The target is a polymerase beta nucleotidyltransferase domain-containing protein from Pyrobaculum, or possibly just one domain of it. The site is a mostly helical surface with a stretch of strand and loop beside it, and our starting point is a 73-residue minibinder with three helices.

Target sequence: MTGALEGFPWERYGVRSALLFGSRAGRGVAVKGDWDIAVWPDPRDKYGDLVADLATRLGVREEQIDLVILDDETPCALVLEIAAGKPLYYRDLKEFLDVLYLYVNVCIDHFITLEKVGSWEAQVRRVWQS

Starting binder: MSRRLSPEERERIRSAFDSAFRSSFEGEDPPDSSGLIELFASAASSENREDFREVVHEYFEDLERWLEEQGRL

Computed backbone of the complex, before any changes:
């Protein structure tokens, strides 16, 4: 299904890597998050334009786009889900792999530490603030 | 509770990553990541962290090598 986004101008939004993750298509109508898309790095002030333009390109409403920024605040369970996703775009494949490896590797350290500390909510805040 | 990763555990981890990542580059639908998340959470502990890190590192090196062989890297 990446063909629908083929040629999408990711670079206009400062995005250098993008992945499709989560449930791409259920047999029934997905209530929300039909298009789970992760991007790196943060598009910052262009986030809203990116969501709108993705929705237009895909022929869906903006509410059907669940755009996630892959960064050091992303919960590890979500990082793993993103990393197991389908590549949509990379300006450089080596960069793409290095970014994925970086965040998976960080999660190995922080997930083990967070396991000893407690709940997932606390883990999200403390991992990315230290 | 395993203190070190057994050969079987190492192979399960590599297989889960291979299924998740390699299939994505072959244009297949993304696999269900819940098994990978659970394996990651259950296998990664303070006692086997370095073994787990080594397996993941080796996997990414192998993935890069595979992509180079495919002419994609």
């Amino acid at each position: 299904m990446t063909g629908a986004l083929e040629g999408f101008p990711w670079e206009r939004y400062g995005v250098r890597s993008a992945l499709l993750f989560g449930s791409r298509a259920g047999r029934g109508v997905a209530v929300k998050g039909d298009w789970d898309i992760a991007v790196w790095p943060d598009p910052r002030d262009k986030y809203g334009d990116l969501v709108a333009d993705l929705a237009t390109r895909l022929g869906v409403r903006e509410e059907q786009i669940d755009l996630v920024i892959l960064d050091d605040e992303t919960p590890c369970a979500l990082v793993l889900e993103i990393a197991a996703g389908k590549p949509l775009y990379y300006r450089d494949l080596k960069e793409f792999l290095d970014v994925l490896y970086l965040y998976v590797n960080v999660c190995i350290d922080h997930f083990i530490t967070l396991e000893k500390v407690g709940s997932w909510e606390a883990q999200v805040r403390r991992v990315w603030q230290s | 509770m395993s203190r070190r990763l057994s050969p079987e555990e190492r192979e399960r981890i590599r297989s889960a990553f291979d299924s998740a990542f390699r299939s994505s580059f072959e244009g297949e639908d993304p696999p269900d990541s819940s098994g990978l998340i659970e394996l990651f959470a259950s296998a990664a502990s303070s006692e086997n962290r370095e073994d787990f890190r080594e397996v993941v590192h080796e996997y990414f090196e192998d993935l890069e090598r595979w992509l180079e062989e495919q002419g994609r890297l």

Every structure and outcome here is computed, so the verdicts come from prediction rather than from a binding experiment. Each round changes the best binder so far, the working design, and is judged against it. Swapped residues always belong to the binder, and the residues they touch belong to the target.

We begin with S33Y+F60Y. The binder's Ser33 sits in a loop against Glu81, while Phe60, on the third helix, rests on Leu100 and Tyr101. The pair probably leaves the binder holding the target less tightly, going by the prediction. No reliable pose emerges. Either extra bulk in the loop or a hydroxyl beside greasy Leu100 could be responsible.

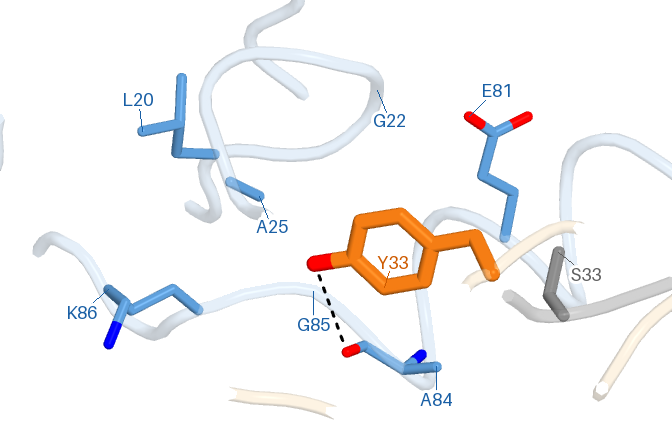
S33Y near the target's Glu81 and Ala84, with the old side chain gray, the new one orange and target residues blue. Throughout, dashed lines are the polar contacts of just the one model drawn; a bond that most other predictions lack is treated as absent in the text.

Round two is F17W+R49M. Phe17, on the first helix, touches Val104, and Arg49, on the third, forms a salt bridge with Asp109 and leans on Ile112. When these swaps enter the working design, predicted binding declines sharply. The complex is too uncertain to read, though methionine cannot keep that salt bridge and tryptophan needs more room.

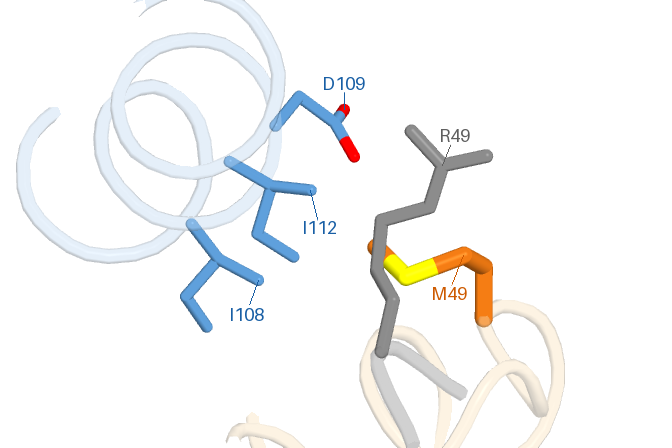
R49M with the target's Ile108, Asp109 and Ile112.

Next comes F21Y+F40L. Phe21 touches Ala83, and Phe40, on the second helix, nestles among Leu80, Val104, Cys107, Ile108 and Phe111. What the pair does, basically, is cut modelled binding steeply. With no dependable pose, we can only guess that leucine underfills the hydrophobic patch or that tyrosine's hydroxyl fits badly.

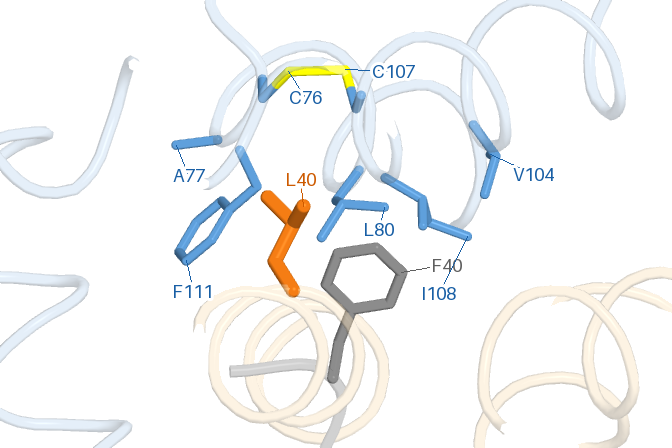
F40L among the target's Leu80, Val104, Cys107, Ile108 and Phe111.

Round four tries A41H+F60M, where Ala41 touches Phe111 and Phe60 lies on Leu100 and Tyr101. If I had to sum up the prediction in a word, it'd be worse. The placement is uncertain. Histidine may crowd Phe111, or flexible methionine may be a poor substitute for a flat ring.

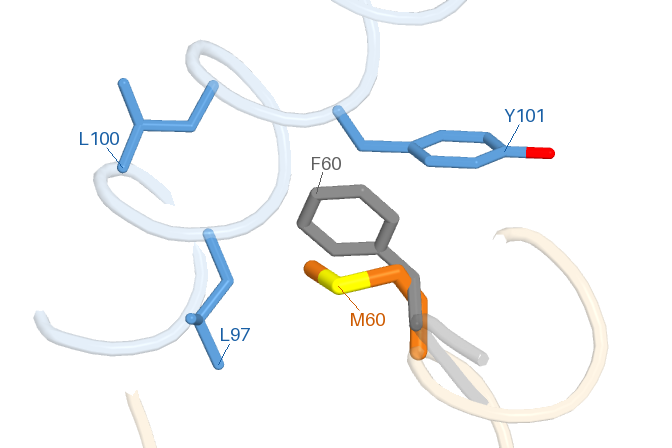
F60M beside the target's Leu97, Leu100 and Tyr101.

F25Y changes a first-helix ring surrounded by Pro87, Leu93, Phe96 and Leu97. Predicted binding after this swap is much weaker. There is no convincing pose, but the only addition is a hydroxyl, which suggests this nonpolar nook has no room or hydrogen-bond partner for one.

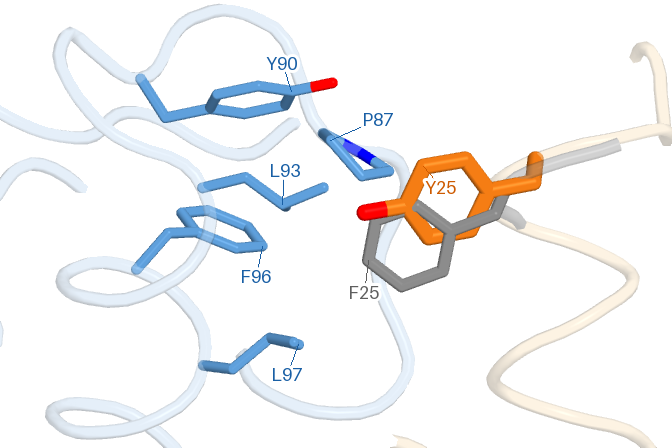
F25Y with the target's Pro87, Tyr90, Leu93, Phe96 and Leu97.

D29T+P30G alters two loop residues that make no consistent target contact. The modelled binder probably grips about as tightly as before. Thr29 stays clear and Gly30 just grazes the target's Ala25 and Gly26, so little seems to be at stake. We keep the starting design.

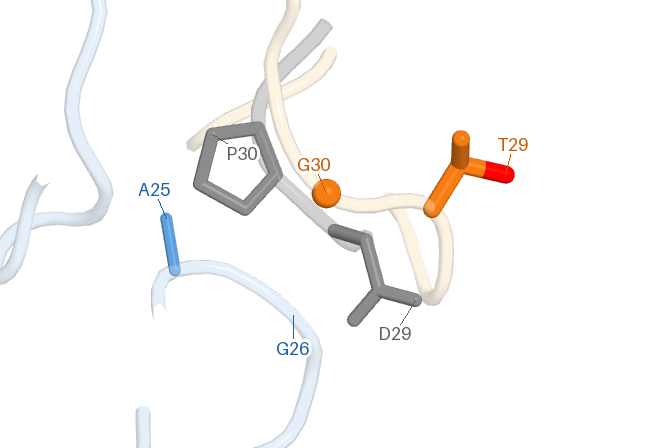
D29T+P30G near the target's Ala25 and Gly26.

Round seven is E64D. Glu64, on the third helix, makes a salt bridge with Lys94 while sitting near the like-charged Asp98. With aspartate there, computed binding falls a long way, and no clear pose remains. Perhaps the shorter side chain struggles to reach Lys94 while still being repelled by Asp98.

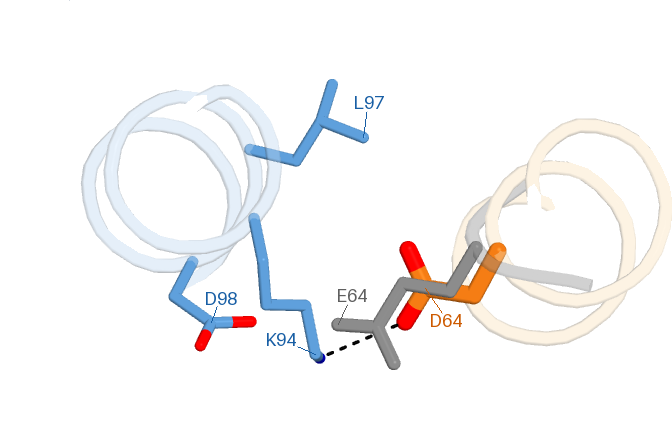
E64D near the target's Lys94, Leu97 and Asp98.

A44L replaces a loop alanine that only brushes Ile112 and Glu115. Its effect is a big boost in predicted binding. Leu44 settles on Ile108, and the binder's Arg49 shifts from Ile112 to Ile108, hydrogen bonding to its backbone. Leucine likely covers hydrophobic surface that alanine couldn't reach. This becomes the working design.

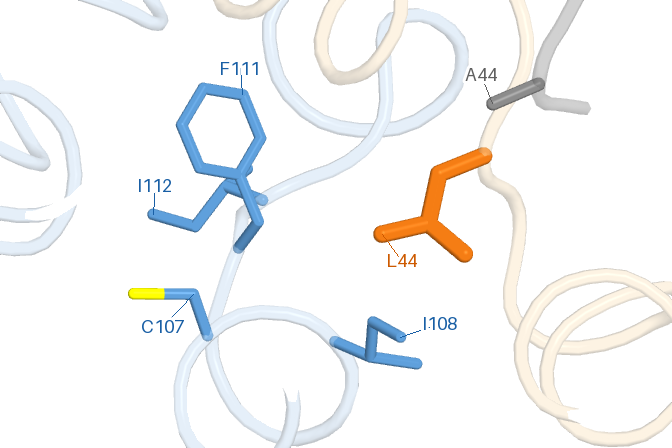
A44L beside the target's Cys107, Ile108, Phe111 and Ile112.

Then comes P31R+S45M, both in loops. Pro31 lies against Ala84 and Gly85, and Ser45 skims Thr113. The computed verdict is far worse. Met45 reaches Glu121, but Arg31 finds no lasting partner, and the binder's Phe17 and Ser33 lose their contacts. Giving up a rigid proline may loosen the loop, though we can't separate the two swaps.

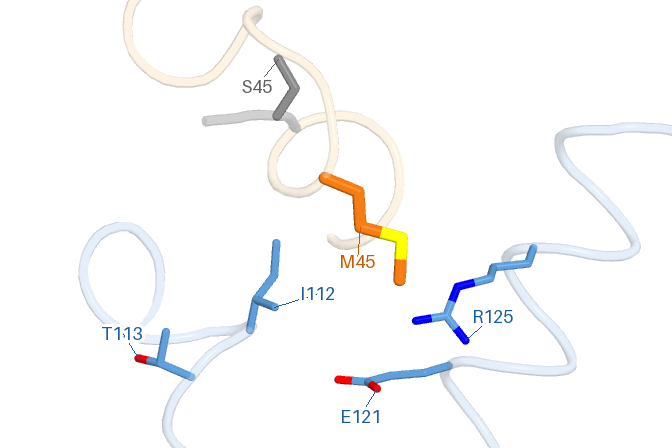
S45M with the target's Ile112, Thr113, Glu121 and Arg125.

Round ten makes S45R alone, at that same lightly touching serine. Binding is expected to be much weaker afterward. The model offers no trustworthy pose, and such a slight original contact doesn't explain the drop.

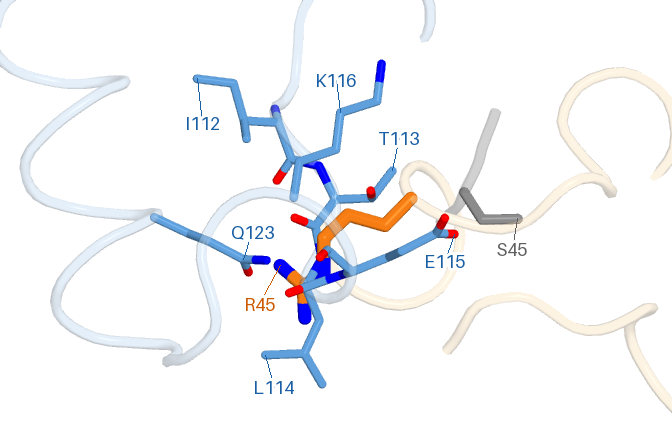
S45R near the target's Ile112, Thr113, Glu115 and Lys116.

In S33R+F52L, Ser33 starts against Glu81 and the third helix's Phe52 against Ile108. The result probably binds far less tightly, according to the model. Arginine might seem a natural partner for glutamate, yet no settled pose appears. It may be too large here, or leucine may cover Ile108 less well.

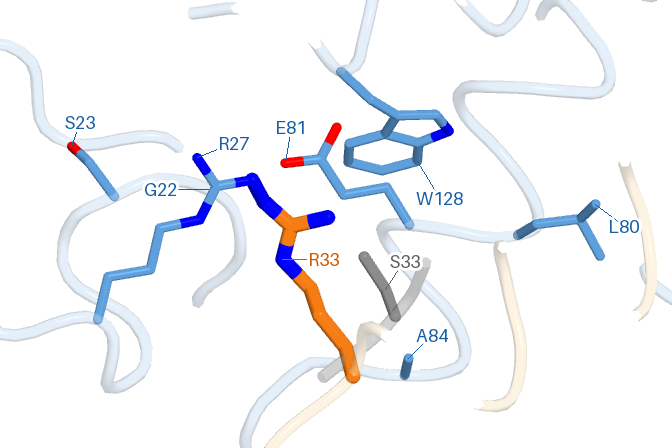
S33R near the target's Arg27, Glu81, Ala84 and Trp128.

Round twelve is V56L+E64K, both on the third helix. Val56 touches Tyr101 and Ile108, while Glu64 pairs with Lys94 and touches Leu97, close to Asp98. When both go in, predicted binding improves. Leu56 now lies across Tyr101, Val104 and Asn105. Lys64 switches partners, making a salt bridge with Asp98 and accepting the like-charged Lys94 nearby. Fuller packing, the new charge pairing or both could explain the gain, and both swaps join the working design.

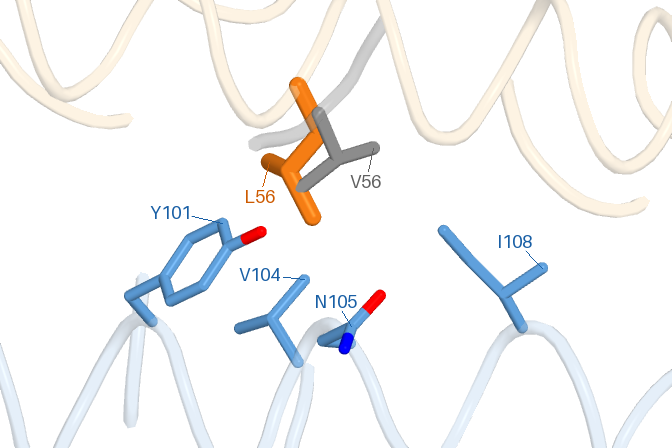
V56L with the target's Tyr101, Val104, Asn105 and Ile108.

R53N+F60I stays on that helix. Arg53 hydrogen bonds to Asn105, touches Ile108 and forms a salt bridge with Asp109, while Phe60 covers Leu97, Leu100 and Tyr101. Together the swaps greatly reduce modelled binding, leaving the pose unresolved. Asparagine gives up charge and reach, and isoleucine gives up a broad ring, so either could matter.

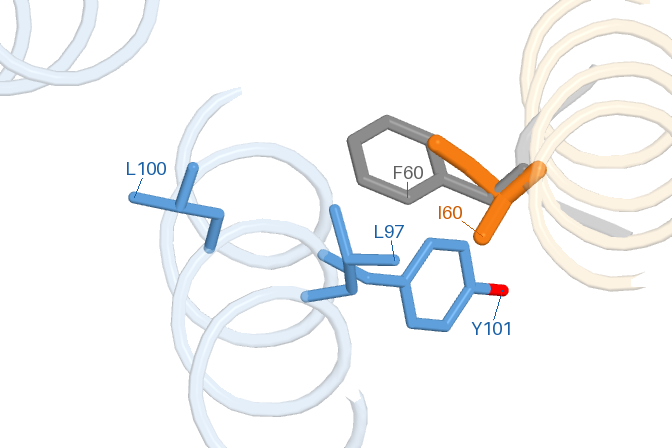
F60I beside the target's Leu97, Leu100 and Tyr101.

F40M+F52T changes two rings that share Ile108, with Phe40 also spanning the patch from Leu80 to Phe111. In short, the prediction is much worse. No firm pose is available, but removing both rings plausibly leaves this hydrophobic surface poorly covered.

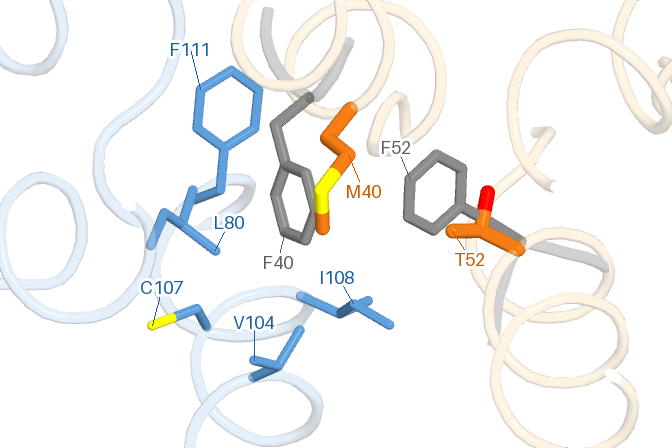
F40M+F52T with the target's Leu80, Val104, Cys107, Ile108 and Phe111.

Round fifteen is S24W+S45R. In the working design, the first helix's Ser24 touches Pro87, and Ser45 grazes Ile112. Predicted binding after the pair is stronger. Trp24 spreads over Gly85, Lys86 and Pro87 and hydrogen bonds to the backbone of Ala84 and Gly85, while Arg45 still hardly meets Ile112. A broad ring lying on exposed backbone is the likelier explanation, especially as S45R fared badly alone in an earlier design, but S24W is never tested by itself. Both carry forward.

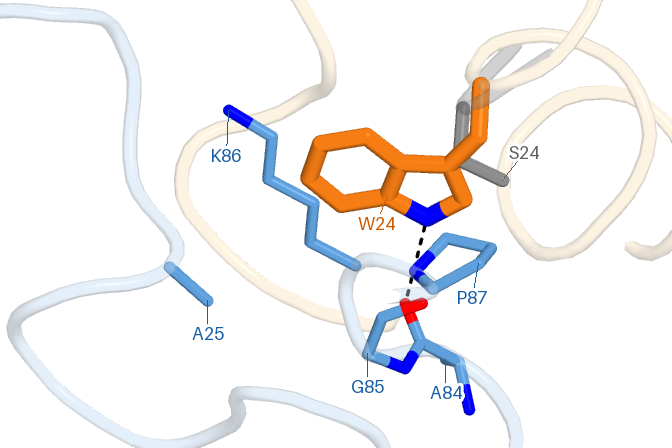
S24W with the target's Ala84, Gly85, Lys86 and Pro87.

W24T+F40Y replaces that tryptophan on the Ala84 to Pro87 stretch, along with the phenylalanine among Leu80, Val104 and their neighbors. The prediction is that this probably leaves a far looser grip. The binder can't be placed reliably. Threonine offers much less surface, and tyrosine would bring a polar group into a greasy patch.

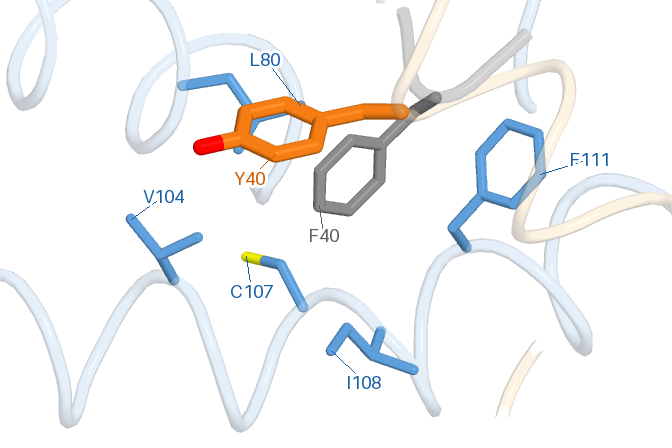
F40Y among the target's Leu80, Val104, Cys107, Ile108 and Phe111.

Next is L36Y+K64H. Leu36, on the second helix, rests on Leu80 and Ala84, and Lys64 pairs with Asp98. With these swaps, computed binding declines steeply and the pose is in doubt. Tyrosine may be too bulky, while histidine, shorter and mostly uncharged, is unlikely to preserve the salt bridge.

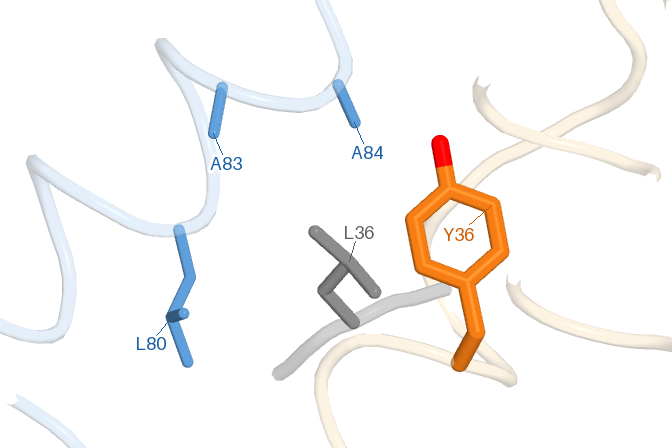
L36Y beside the target's Leu80, Ala83 and Ala84.

Round eighteen, L44M, changes a leucine now nestled against Ile108, Phe111 and Ile112. What this does is slash predicted binding, with no credible pose to inspect. Methionine is hydrophobic too, so leucine's branched, less flexible shape may be what suits the spot.

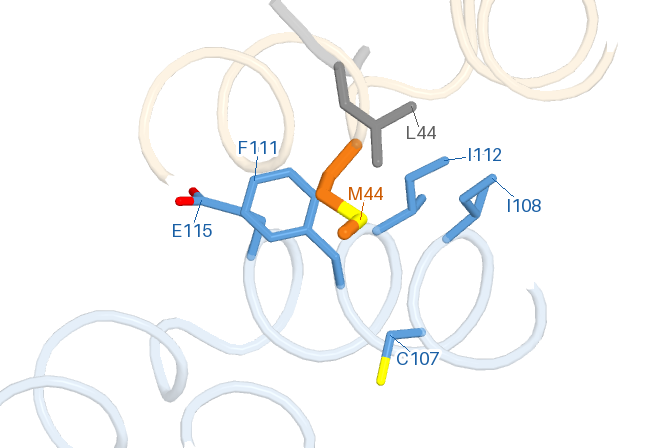
L44M with the target's Ile108, Phe111 and Ile112.

E38K+F52V changes Glu38, which touches Trp128 from the second helix, and Phe52, on Ile108. My summary of the prediction would be far worse. Val52 still touches Ile108, but Lys38 has no stable contact. Elsewhere, the binder's Trp24 loses its hydrogen bond to Ala84, Phe25 leaves Tyr90 and Ile37 leaves Ala77. The charge reversal or the smaller side chain may shift how the whole binder sits.

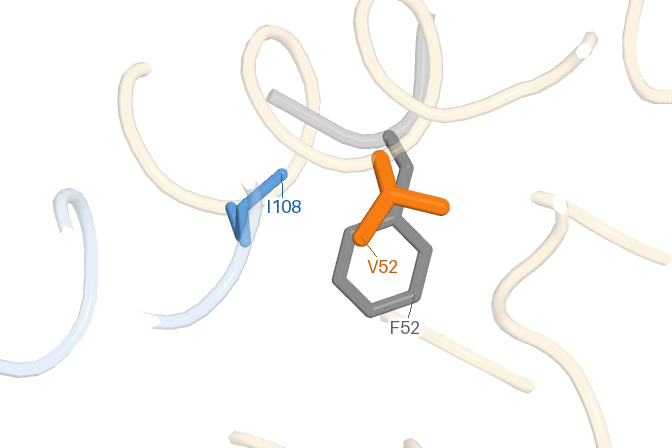
F52V beside the target's Ile108.

The best design overall is therefore the one from round fifteen, carrying S24W+A44L+S45R+V56L+E64K. It is predicted to bind far better than the start, with a confidently modelled interface.

Final binder: MSRRLSPEERERIRSAFDSAFRSWFEGEDPPDSSGLIELFASALRSENREDFREVLHEYFEDLKRWLEEQGRL

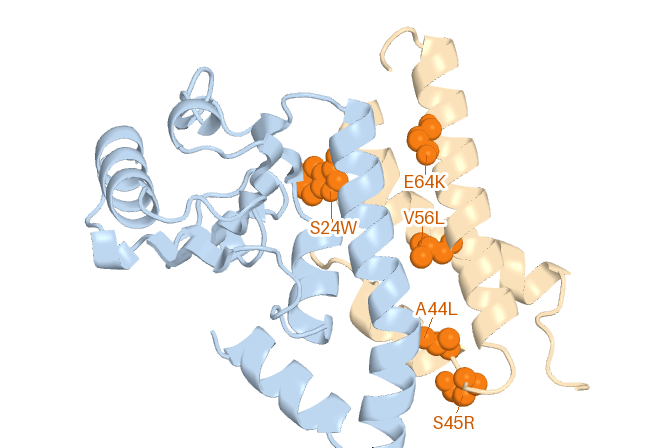
The final complex, with the target pale blue, the binder pale orange and the side chains that differ from the start as orange spheres.

So what does this target want? The predictions favor well-fitted hydrophobic cover over its Leu80, Val104, Ile108 and Phe111, supplied by the binder's Leu36, Phe40, Leu44 and Phe52, with Ile37 reaching toward Trp120 and Trp128. Leu56 and Phe60 continue that cover around the target's Tyr101. Along the strand, they favor a broad ring with a hydrogen-bond donor at binder position 24, and phenylalanine at 25.

At the polar edge, the favored designs use long, charged side chains: the binder's Arg49 and Arg53 for the target's Asp109, and Lys64 for Asp98. The clearest things to avoid are a hydroxyl on Phe25, methionine at 44 and aspartate at 64. Bulky residues at 33 and replacements for the rings at 40, 52 and 60 also look risky, though that evidence comes only from paired swaps.